MILPQNIELTDPQTIRVEWRDGHLSLFSSRTLRLQCPCASCVNEWTGERTVREETIPADIRPTSWSLVGQYALAIGFSDGHNTGIYSFDLLRDLCPCDLCREERL is placed below for the target, a gamma-butyrobetaine hydroxylase-like N-terminal domain-containing protein from Bacteria. The sequence opening this page is that target, possibly one domain of a longer protein.

Starting design, a nanobody (VHH): QVQLQESGGGLVQAGGSLRLSCAGSGRWSSLSRVAWFRQAPGKEREFVSSINMIYGTTVYRDSVKGRFTIARDNAANAVYLQMNSLKPEDTAVYYCAAIEKYSTYTYWGQGTQVTVSS

A model of the two together, with the target as the first chain:
Amino acid sequence: MILPQNIELTDPQTIRVEWRDGHLSLFSSRTLRLQCPCASCVNEWTGERTVREETIPADIRPTSWSLVGQYALAIGFSDGHNTGIYSFDLLRDLCPCDLCREERL
Amino acid sequence: QVQLQESGGGLVQAGGSLRLSCAGSGRWSSLSRVAWFRQAPGKEREFVSSINMIYGTTVYRDSVKGRFTIARDNAANAVYLQMNSLKPEDTAVYYCAAIEKYSTYTYWGQGTQVTVSS
């Protein structure tokens, strides 16, 4: 598990995470909101997403973040949703950069 | 800015070995990750292996694990992919890719052909 070094809410819809291994992730707020792992967004028994894409504003933005232990990031969003706890491993899996995307495909 | 050049490709019989090199010019010390990808004709480009330039940790695609080894040589500004026990399904153009520290921009080489005959 690679730890973050710096986390910033940069433009209105981006969460910037600099990782201790020198990697940079630029997360779309909408992507993280749609991928929220909390019990309101994912059925805990089946693993299916229960959050509907059309209910999430196109201009959703992050409003806050905090560390949870030494393993996760909690993110609050402009729709009032703040129950998502994103492990650092999950965030690395969600990284949209070309190398990370192609590594997953 | 970094420029990458692959070398070491060629024709080899199944079971043989090749060593690919990825040599860089420019700001080699600014790289955070160097990776090998490959693309066979008519297929999507796929990840092969990567090395983290800060921690030295390595990742391998499952199908090459135990056969391929990625390593770096900081004195030569290069990364190598040692490919052993080659199979015909390893036939592809192999590309070197790199990302600088705290950047999302990926640099790509032009590729080197690897052909494994049965």

Every structure here, and every verdict on binding, is computed; nothing has been measured. Residues are numbered sequentially along each chain.

What happens when the binder's I99, in CDR3, gets the replacement I99L? In the starting design, the first baseline, I99 rests against the target's L99.

Prediction: the replacement underperforms the baseline in silico by a wide margin, so the baseline stays. The model settles on no reliable pose, leaving no new contacts to read. Leucine and isoleucine are equally greasy and alike in size, so the contacts do not explain so large a drop.

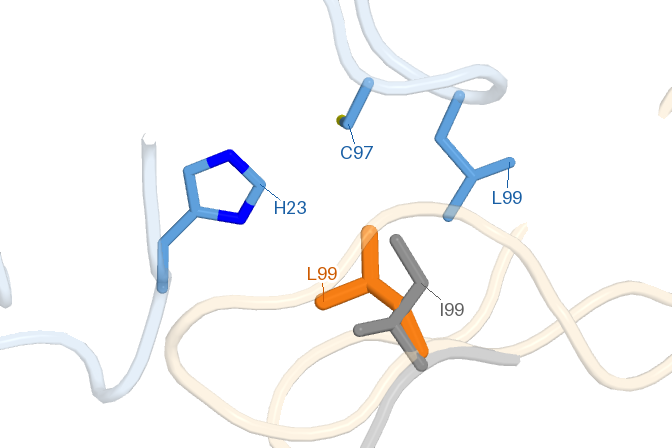
I99L laid onto the earlier design's pose, with the old side chain in gray, the new one in orange and the target's H23, C97 and L99 in blue. Each close-up shows one of several predicted models, with close polar atoms joined by dashes; the description keeps to bonds found in a majority of the models.

How does the same baseline respond to two CDR3 replacements made together, I99P and Y102D? I99 touches the target's L99. Y102 hydrogen-bonds to the target's Q5, lies against E18 and G22, and pairs backbone to backbone with G22.

Prediction: this trial underperforms in silico, again by a wide margin, and the baseline is unchanged. No trustworthy pose emerges. Aspartate probably suits this spot poorly, since it swaps an aromatic ring for a negative charge near the target's E18, but the trial cannot separate its effect from proline's.

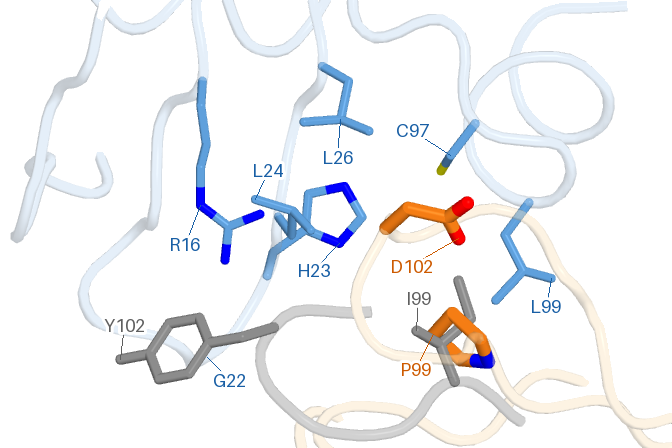
I99P and Y102D laid onto the earlier design's pose, near the target's R16, G22, H23, L24, L26, C97 and L99.

Can three replacements, S32K in CDR1, N52G in CDR2 and S103R in CDR3, improve the baseline? S32 sits against the target's G22, N52 contacts D21 and hydrogen-bonds to it, and S103 only grazes L24.

Prediction: the trio falls far short of the baseline in silico and is not carried forward. The interface cannot be modelled with confidence. Two small side chains become long, positively charged ones while N52 loses its polar group, and any of these changes may contribute; the trial does not say which matters most.

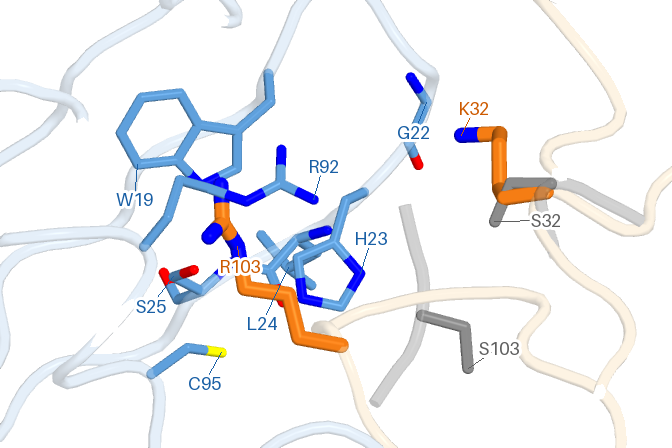
S32K and S103R laid onto the earlier design's pose, near the target's W19, G22, H23, L24, S25, R92 and C95.

What does the longer amide side chain of T106Q do near the end of CDR3? T106 makes only marginal contact with the target's D98 and L99.

Prediction: alone on this baseline, T106Q underperforms in silico by a large margin, and the baseline remains. There is no dependable pose, so whether glutamine reaches either neighbor cannot be told. Its greater size may be hard to fit here, though that is only a guess.

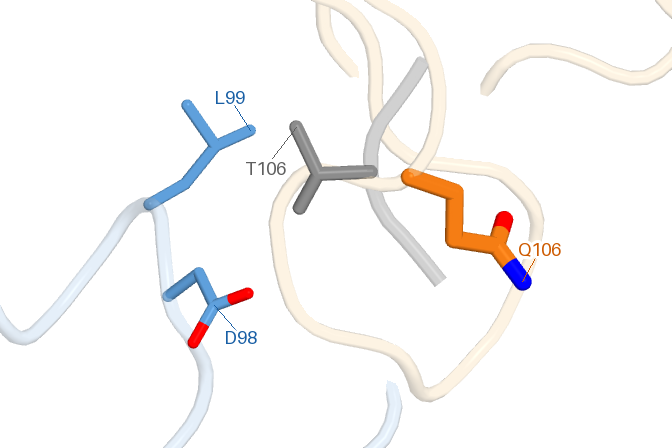
T106Q laid onto the earlier design's pose, near the target's D98 and L99.

What if A35F in CDR1 and Y102F in CDR3 are made together? A35 scarcely meets the target's L99, while Y102 has the contacts with Q5, E18 and G22 described above.

Prediction: the pair plainly outperforms the baseline in silico and becomes the new baseline. F35 now lies against the target's L99, as does the binder's W108. F102 gives up the side-chain hydrogen bond to Q5 but contacts Q5, E18 and G22, and keeps the backbone pairing with G22. T104 loses its contact with L24. Added aromatic surface beside L99 likely helps, though the two replacements are not tested apart.

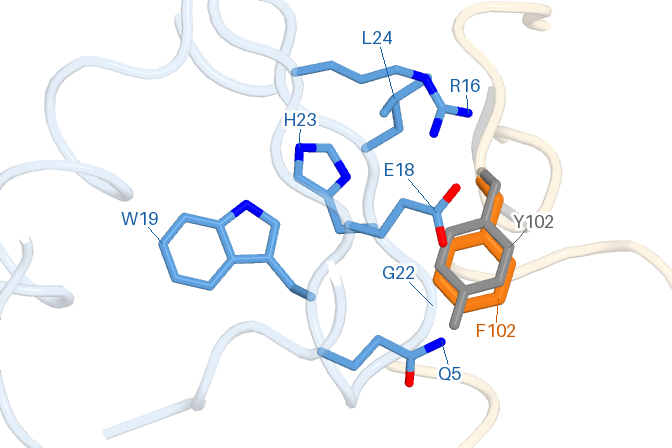
Y102F near the target's Q5, R16, E18, W19, G22, H23 and L24.

Does trimming a greasy CDR2 side chain, I54V, change the outcome? I54 sits against the target's D21.

Prediction: I54V outperforms in silico, a plain gain, and is carried forward as the baseline. V54 keeps the contact with D21. Elsewhere the binder's K101 gains contact with G22, while Y55 loses contact with R20. Valine is smaller but still hydrophobic, which may suit this spot; the contacts themselves show no clear reason for the gain.

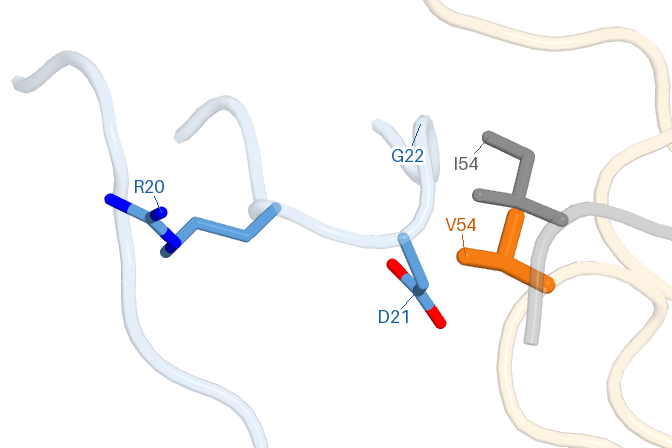
I54V near the target's R20, D21 and G22.

What follows from F35A in CDR1 with E100G and K101R in CDR3? In the current baseline, F35 contacts the target's L99 and E103, E100 just brushes G22, and K101 lies against G22.

Prediction: the combination underperforms in silico by a wide margin, so the baseline holds. The computed pose is too uncertain to interpret. Losing the large aromatic side chain at 35 is a plausible cause, but the other two replacements could also contribute.

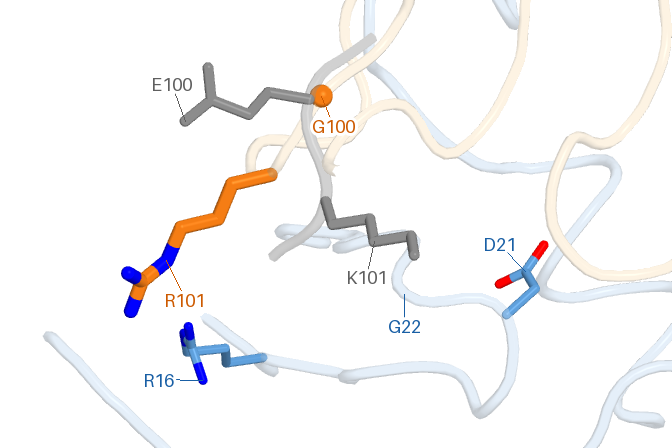
E100G and K101R laid onto the earlier design's pose, near the target's R16, D21 and G22.

Would a greasier side chain at 103 in CDR3 help? The replacement is S103V, at a residue whose contact with the target's L24 is slight.

Prediction: S103V underperforms the baseline in silico, plainly but not drastically, and is set aside. V103 has the same slight contact with L24. Extra hydrophobic surface evidently buys no new contact, and nothing in the contacts accounts for the loss.

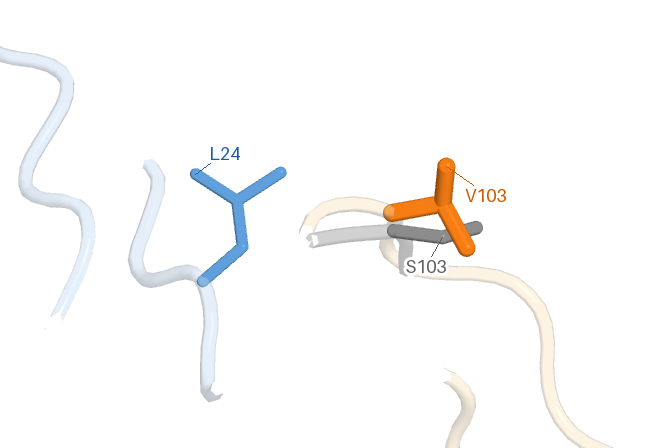
S103V near the target's L24.

What do three more hydrophobic replacements do together: S32I in CDR1, Y55V in CDR2 and A98I in CDR3? S32 contacts the target's G22, Y55 touches I2 and D21, and A98 makes only light contact with L99.

Prediction: the trial underperforms in silico by a plain margin, and the baseline is kept. I32 reaches both G22 and H23, but V55 retains only a faint contact with I2, and I98 stays marginal against L99. N52 also loses its packing against D21. The smaller side chain at 55 may explain the lost contact there, but the blame cannot be divided among the three.

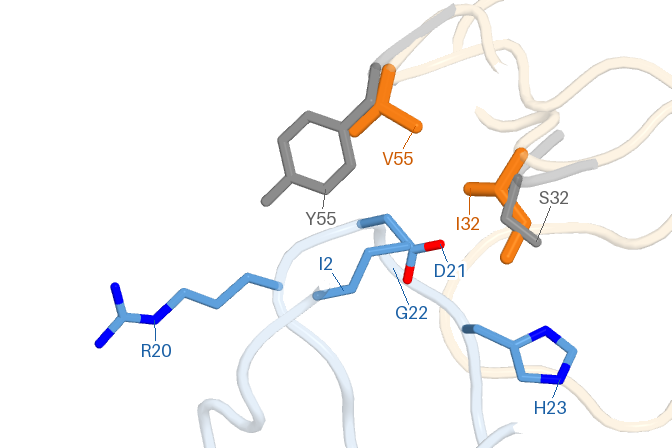
S32I and Y55V near the target's I2, R20, D21, G22 and H23.

Can a polar ring at position 32 do more than serine? S32H is the only replacement, and S32 in the baseline contacts the target's G22.

Prediction: S32H underperforms in silico by a wide margin and is not carried forward. H32 touches G22 and H23 and hydrogen-bonds to H23, yet N52 loses its packing against D21. The added hydrogen bond evidently does not compensate; histidine's larger size may disturb the surroundings, but the contacts do not fully explain the size of the drop.

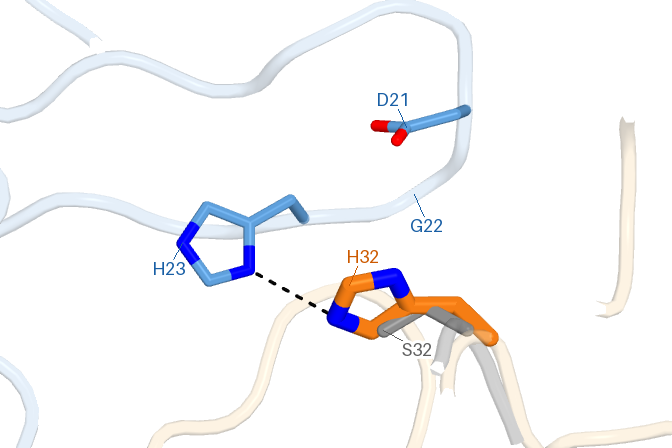
S32H near the target's D21, G22 and H23.

How does the baseline take F35Y in CDR1, Y55M in CDR2 and I99L in CDR3 together? F35 touches the target's L99 and E103, Y55 touches I2 and D21, and I99 rests on L99.

Prediction: the trial performs on a par with the baseline in silico, so the baseline stays. Y35 keeps L99 but not E103, M55 keeps I2 but not D21, and the binder's L99 still meets the target's L99. Retaining an aromatic ring at 35 and greasy side chains at 55 and 99 may be enough to hold level, although gains and losses could be cancelling.

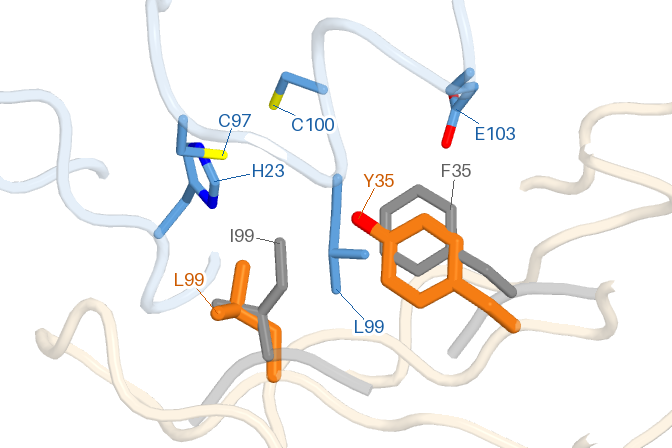
F35Y and I99L near the target's H23, C97, L99, C100 and E103.

Are more polar side chains tolerated with Y55Q in CDR2 and A98T and K101T in CDR3? Y55 contacts the target's I2 and D21, A98 barely meets L99, and K101 lies against G22.

Prediction: this trial neither outperforms nor underperforms to any meaningful degree in silico, and the baseline stays. Q55 contacts I2 but not D21, T98 remains marginal against L99, and T101 still touches G22. N52 loses its packing on D21. The result suggests that neither the ring at 55 nor the positive charge at 101 is essential, unless one replacement masks another's cost.

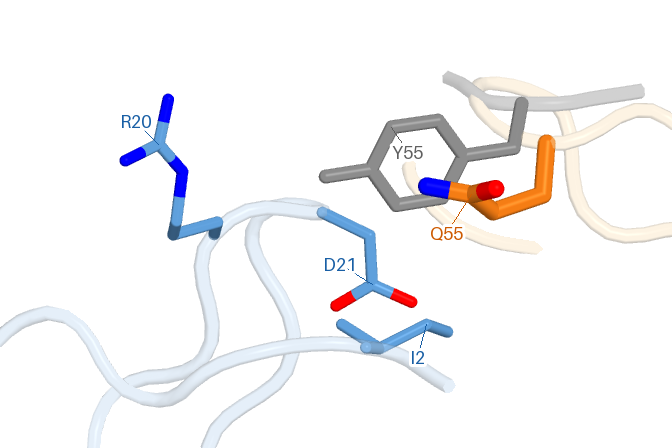
Y55Q near the target's I2, R20 and D21.

What if CDR3 takes E100L and F102M? E100 has a slight contact with the target's G22; F102 contacts Q5, E18 and G22 and pairs with G22 through the backbone.

Prediction: the two replacements underperform in silico by a wide margin, leaving the baseline in place. L100 still only skims G22. M102 keeps E18, G22 and the backbone pairing, but loses Q5, and N52 loses its packing on D21. Methionine is greasy but not aromatic, which may cost contact at 102; the change at 100 prevents a firm verdict.

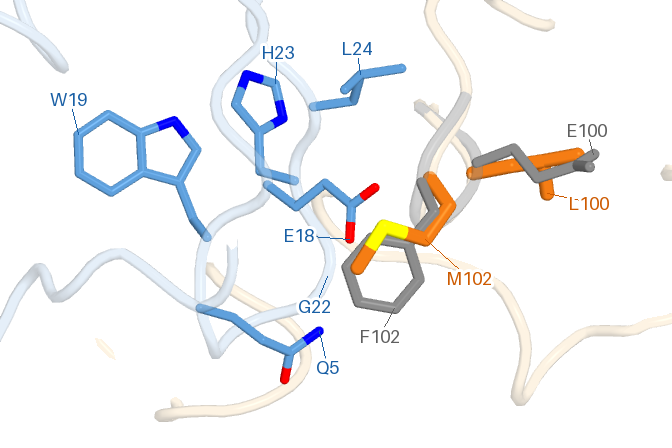
E100L and F102M near the target's Q5, E18, W19, G22, H23 and L24.

Does an amide at 54 suit the neighborhood of D21? V54N in CDR2 is paired with E100S in CDR3; V54 lies against the target's D21, and E100 lightly touches G22.

Prediction: the pair falls far below the baseline in silico and is dropped. No new contact can be assigned, because the pose is not reliable. Replacing hydrophobic valine with polar asparagine may be harmful, but the loss of charge at 100 is not ruled out.

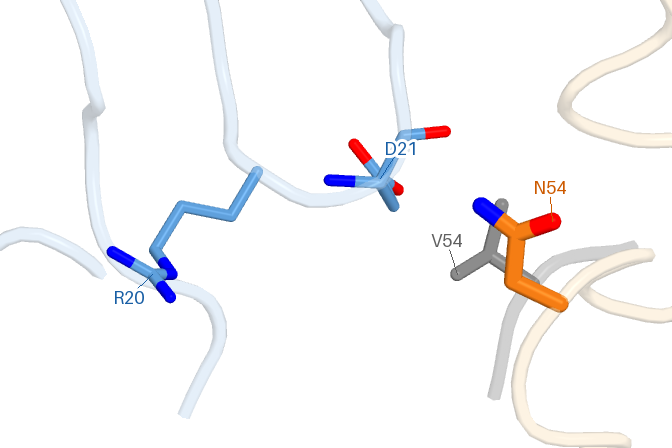
V54N laid onto the earlier design's pose, near the target's R20 and D21.

What does the baseline do with Y55T in CDR2 plus I99L and T106Q in CDR3? Y55 touches the target's I2 and D21, while I99 and T106 both contact L99.

Prediction: the trio plainly outperforms in silico and becomes the baseline. T55 retains only a trace of contact with D21, and N52 loses its packing there. The binder's L99 stays against the target's L99, and Q106 contacts that same leucine while hydrogen-bonding to D98. Glutamine's polar side chain plausibly helps by meeting charged D98, but the gain belongs to the trio as tested.

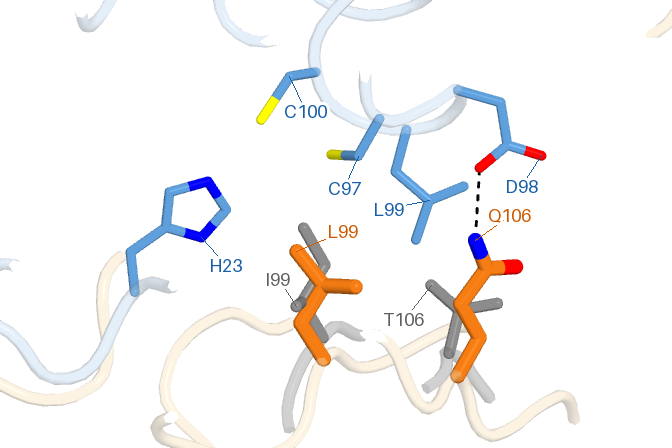
I99L and T106Q near the target's H23, C97, D98, L99 and C100.

How much does the methyl group of T104 matter? T104S removes it from a CDR3 residue that sits against the target's L26.

Prediction: T104S matches the baseline in silico, so the baseline is retained. S104 has only slight contacts with L24 and L26. The smaller side chain offers less greasy surface, but that loss appears to cost little here.

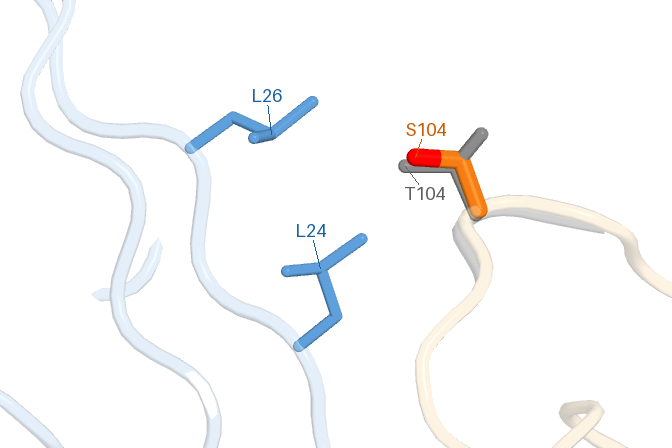
T104S near the target's L24 and L26.

Is leucine at 99 still preferable when isoleucine returns alone? L99I changes the CDR3 residue that rests on the target's own L99.

Prediction: L99I underperforms in silico by a plain margin, and leucine stays in the baseline. I99 maintains the contact with the target's L99, so the contact list does not explain the difference. The two side chains differ in shape rather than greasiness, which may be what counts.

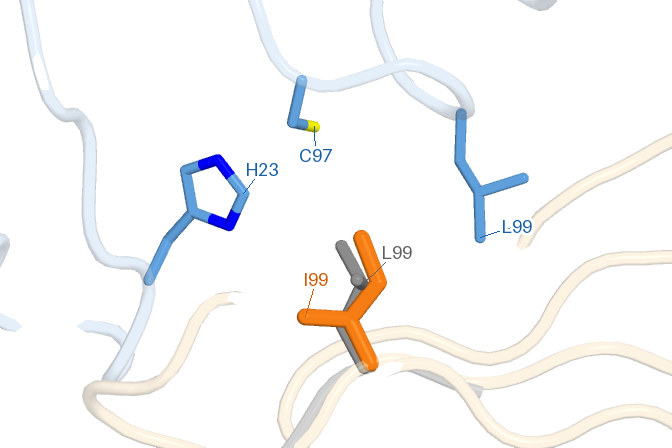
L99I near the target's H23, C97 and L99.

Could a ring that also forms hydrogen bonds work at 102? F102H replaces the CDR3 phenylalanine that contacts the target's Q5, E18 and G22 and pairs with G22 through the backbone.

Prediction: F102H plainly underperforms the baseline in silico and is not adopted. H102 hydrogen-bonds to E18 and keeps the backbone pairing, but its packing contacts disappear. The binder's A97 gains the target's L99 and its L99 gains C97, while S32 loses G22 and Q106 loses its hydrogen bond to D98. Histidine is more polar than phenylalanine, so it probably suits this packing role less well.

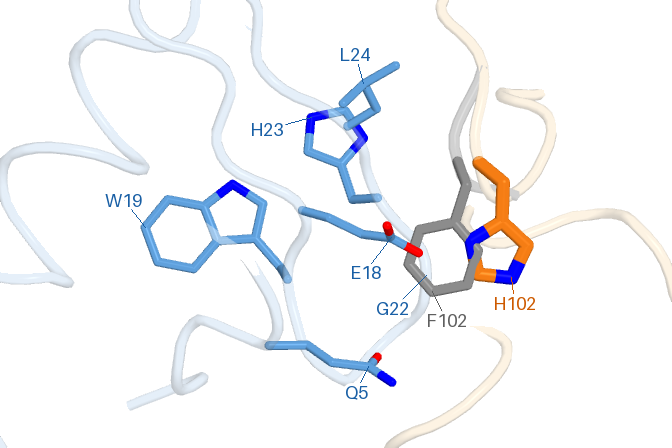
F102H near the target's Q5, E18, W19, G22, H23 and L24.

Which design stands best overall? It is the one reached with Y55T, I99L and T106Q, which also carries A35F, I54V and Y102F. It is predicted to outperform the starting design by a large margin, with a confidently modelled interface.

Final design: QVQLQESGGGLVQAGGSLRLSCAGSGRWSSLSRVFWFRQAPGKEREFVSSINMVTGTTVYRDSVKGRFTIARDNAANAVYLQMNSLKPEDTAVYYCAALEKFSTYQYWGQGTQVTVSS

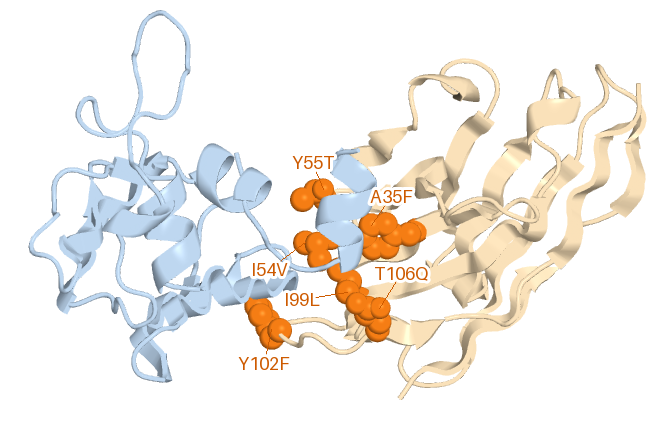
The whole final complex, with the target in pale blue, the binder in pale orange and the side chains that differ from the start as orange spheres.

What does this target want from a binder? The predictions favor a greasy center around the target's L99, ringed by polar and charged contacts. The binder's F35, F37, L99 and W108 all meet that leucine. An aromatic side chain at 35 is favored, though only combined trials test it. Leucine at 99 is favored over isoleucine in the final setting, yet it fares badly alone in the starting design, so its value depends on its surroundings. The same caution applies to Q106, whose final partners are D98 and L99.

At 102, the predictions favor phenylalanine, with its backbone pairing to G22; histidine alone is worse, and aspartate and methionine fail in combinations. At 54, valine beats isoleucine, while asparagine is doubtful because it is tested only in a pair. Position 32 favors small serine: histidine alone is much worse, and lysine and isoleucine appear only in losing combinations. Position 103 also favors serine over valine. Position 55 is more forgiving, and 104 accepts serine or threonine about equally.

Charge matters at the rim, where the modelled R33 and R45 form salt bridges with the target's E103 and E102. No trial varies these arginines, so keeping them is a sensible inference, not a tested lesson. The predictions advise against bulk at 32, against giving up the aromatic side chain at 102, and against assuming that one new hydrogen bond repays lost packing.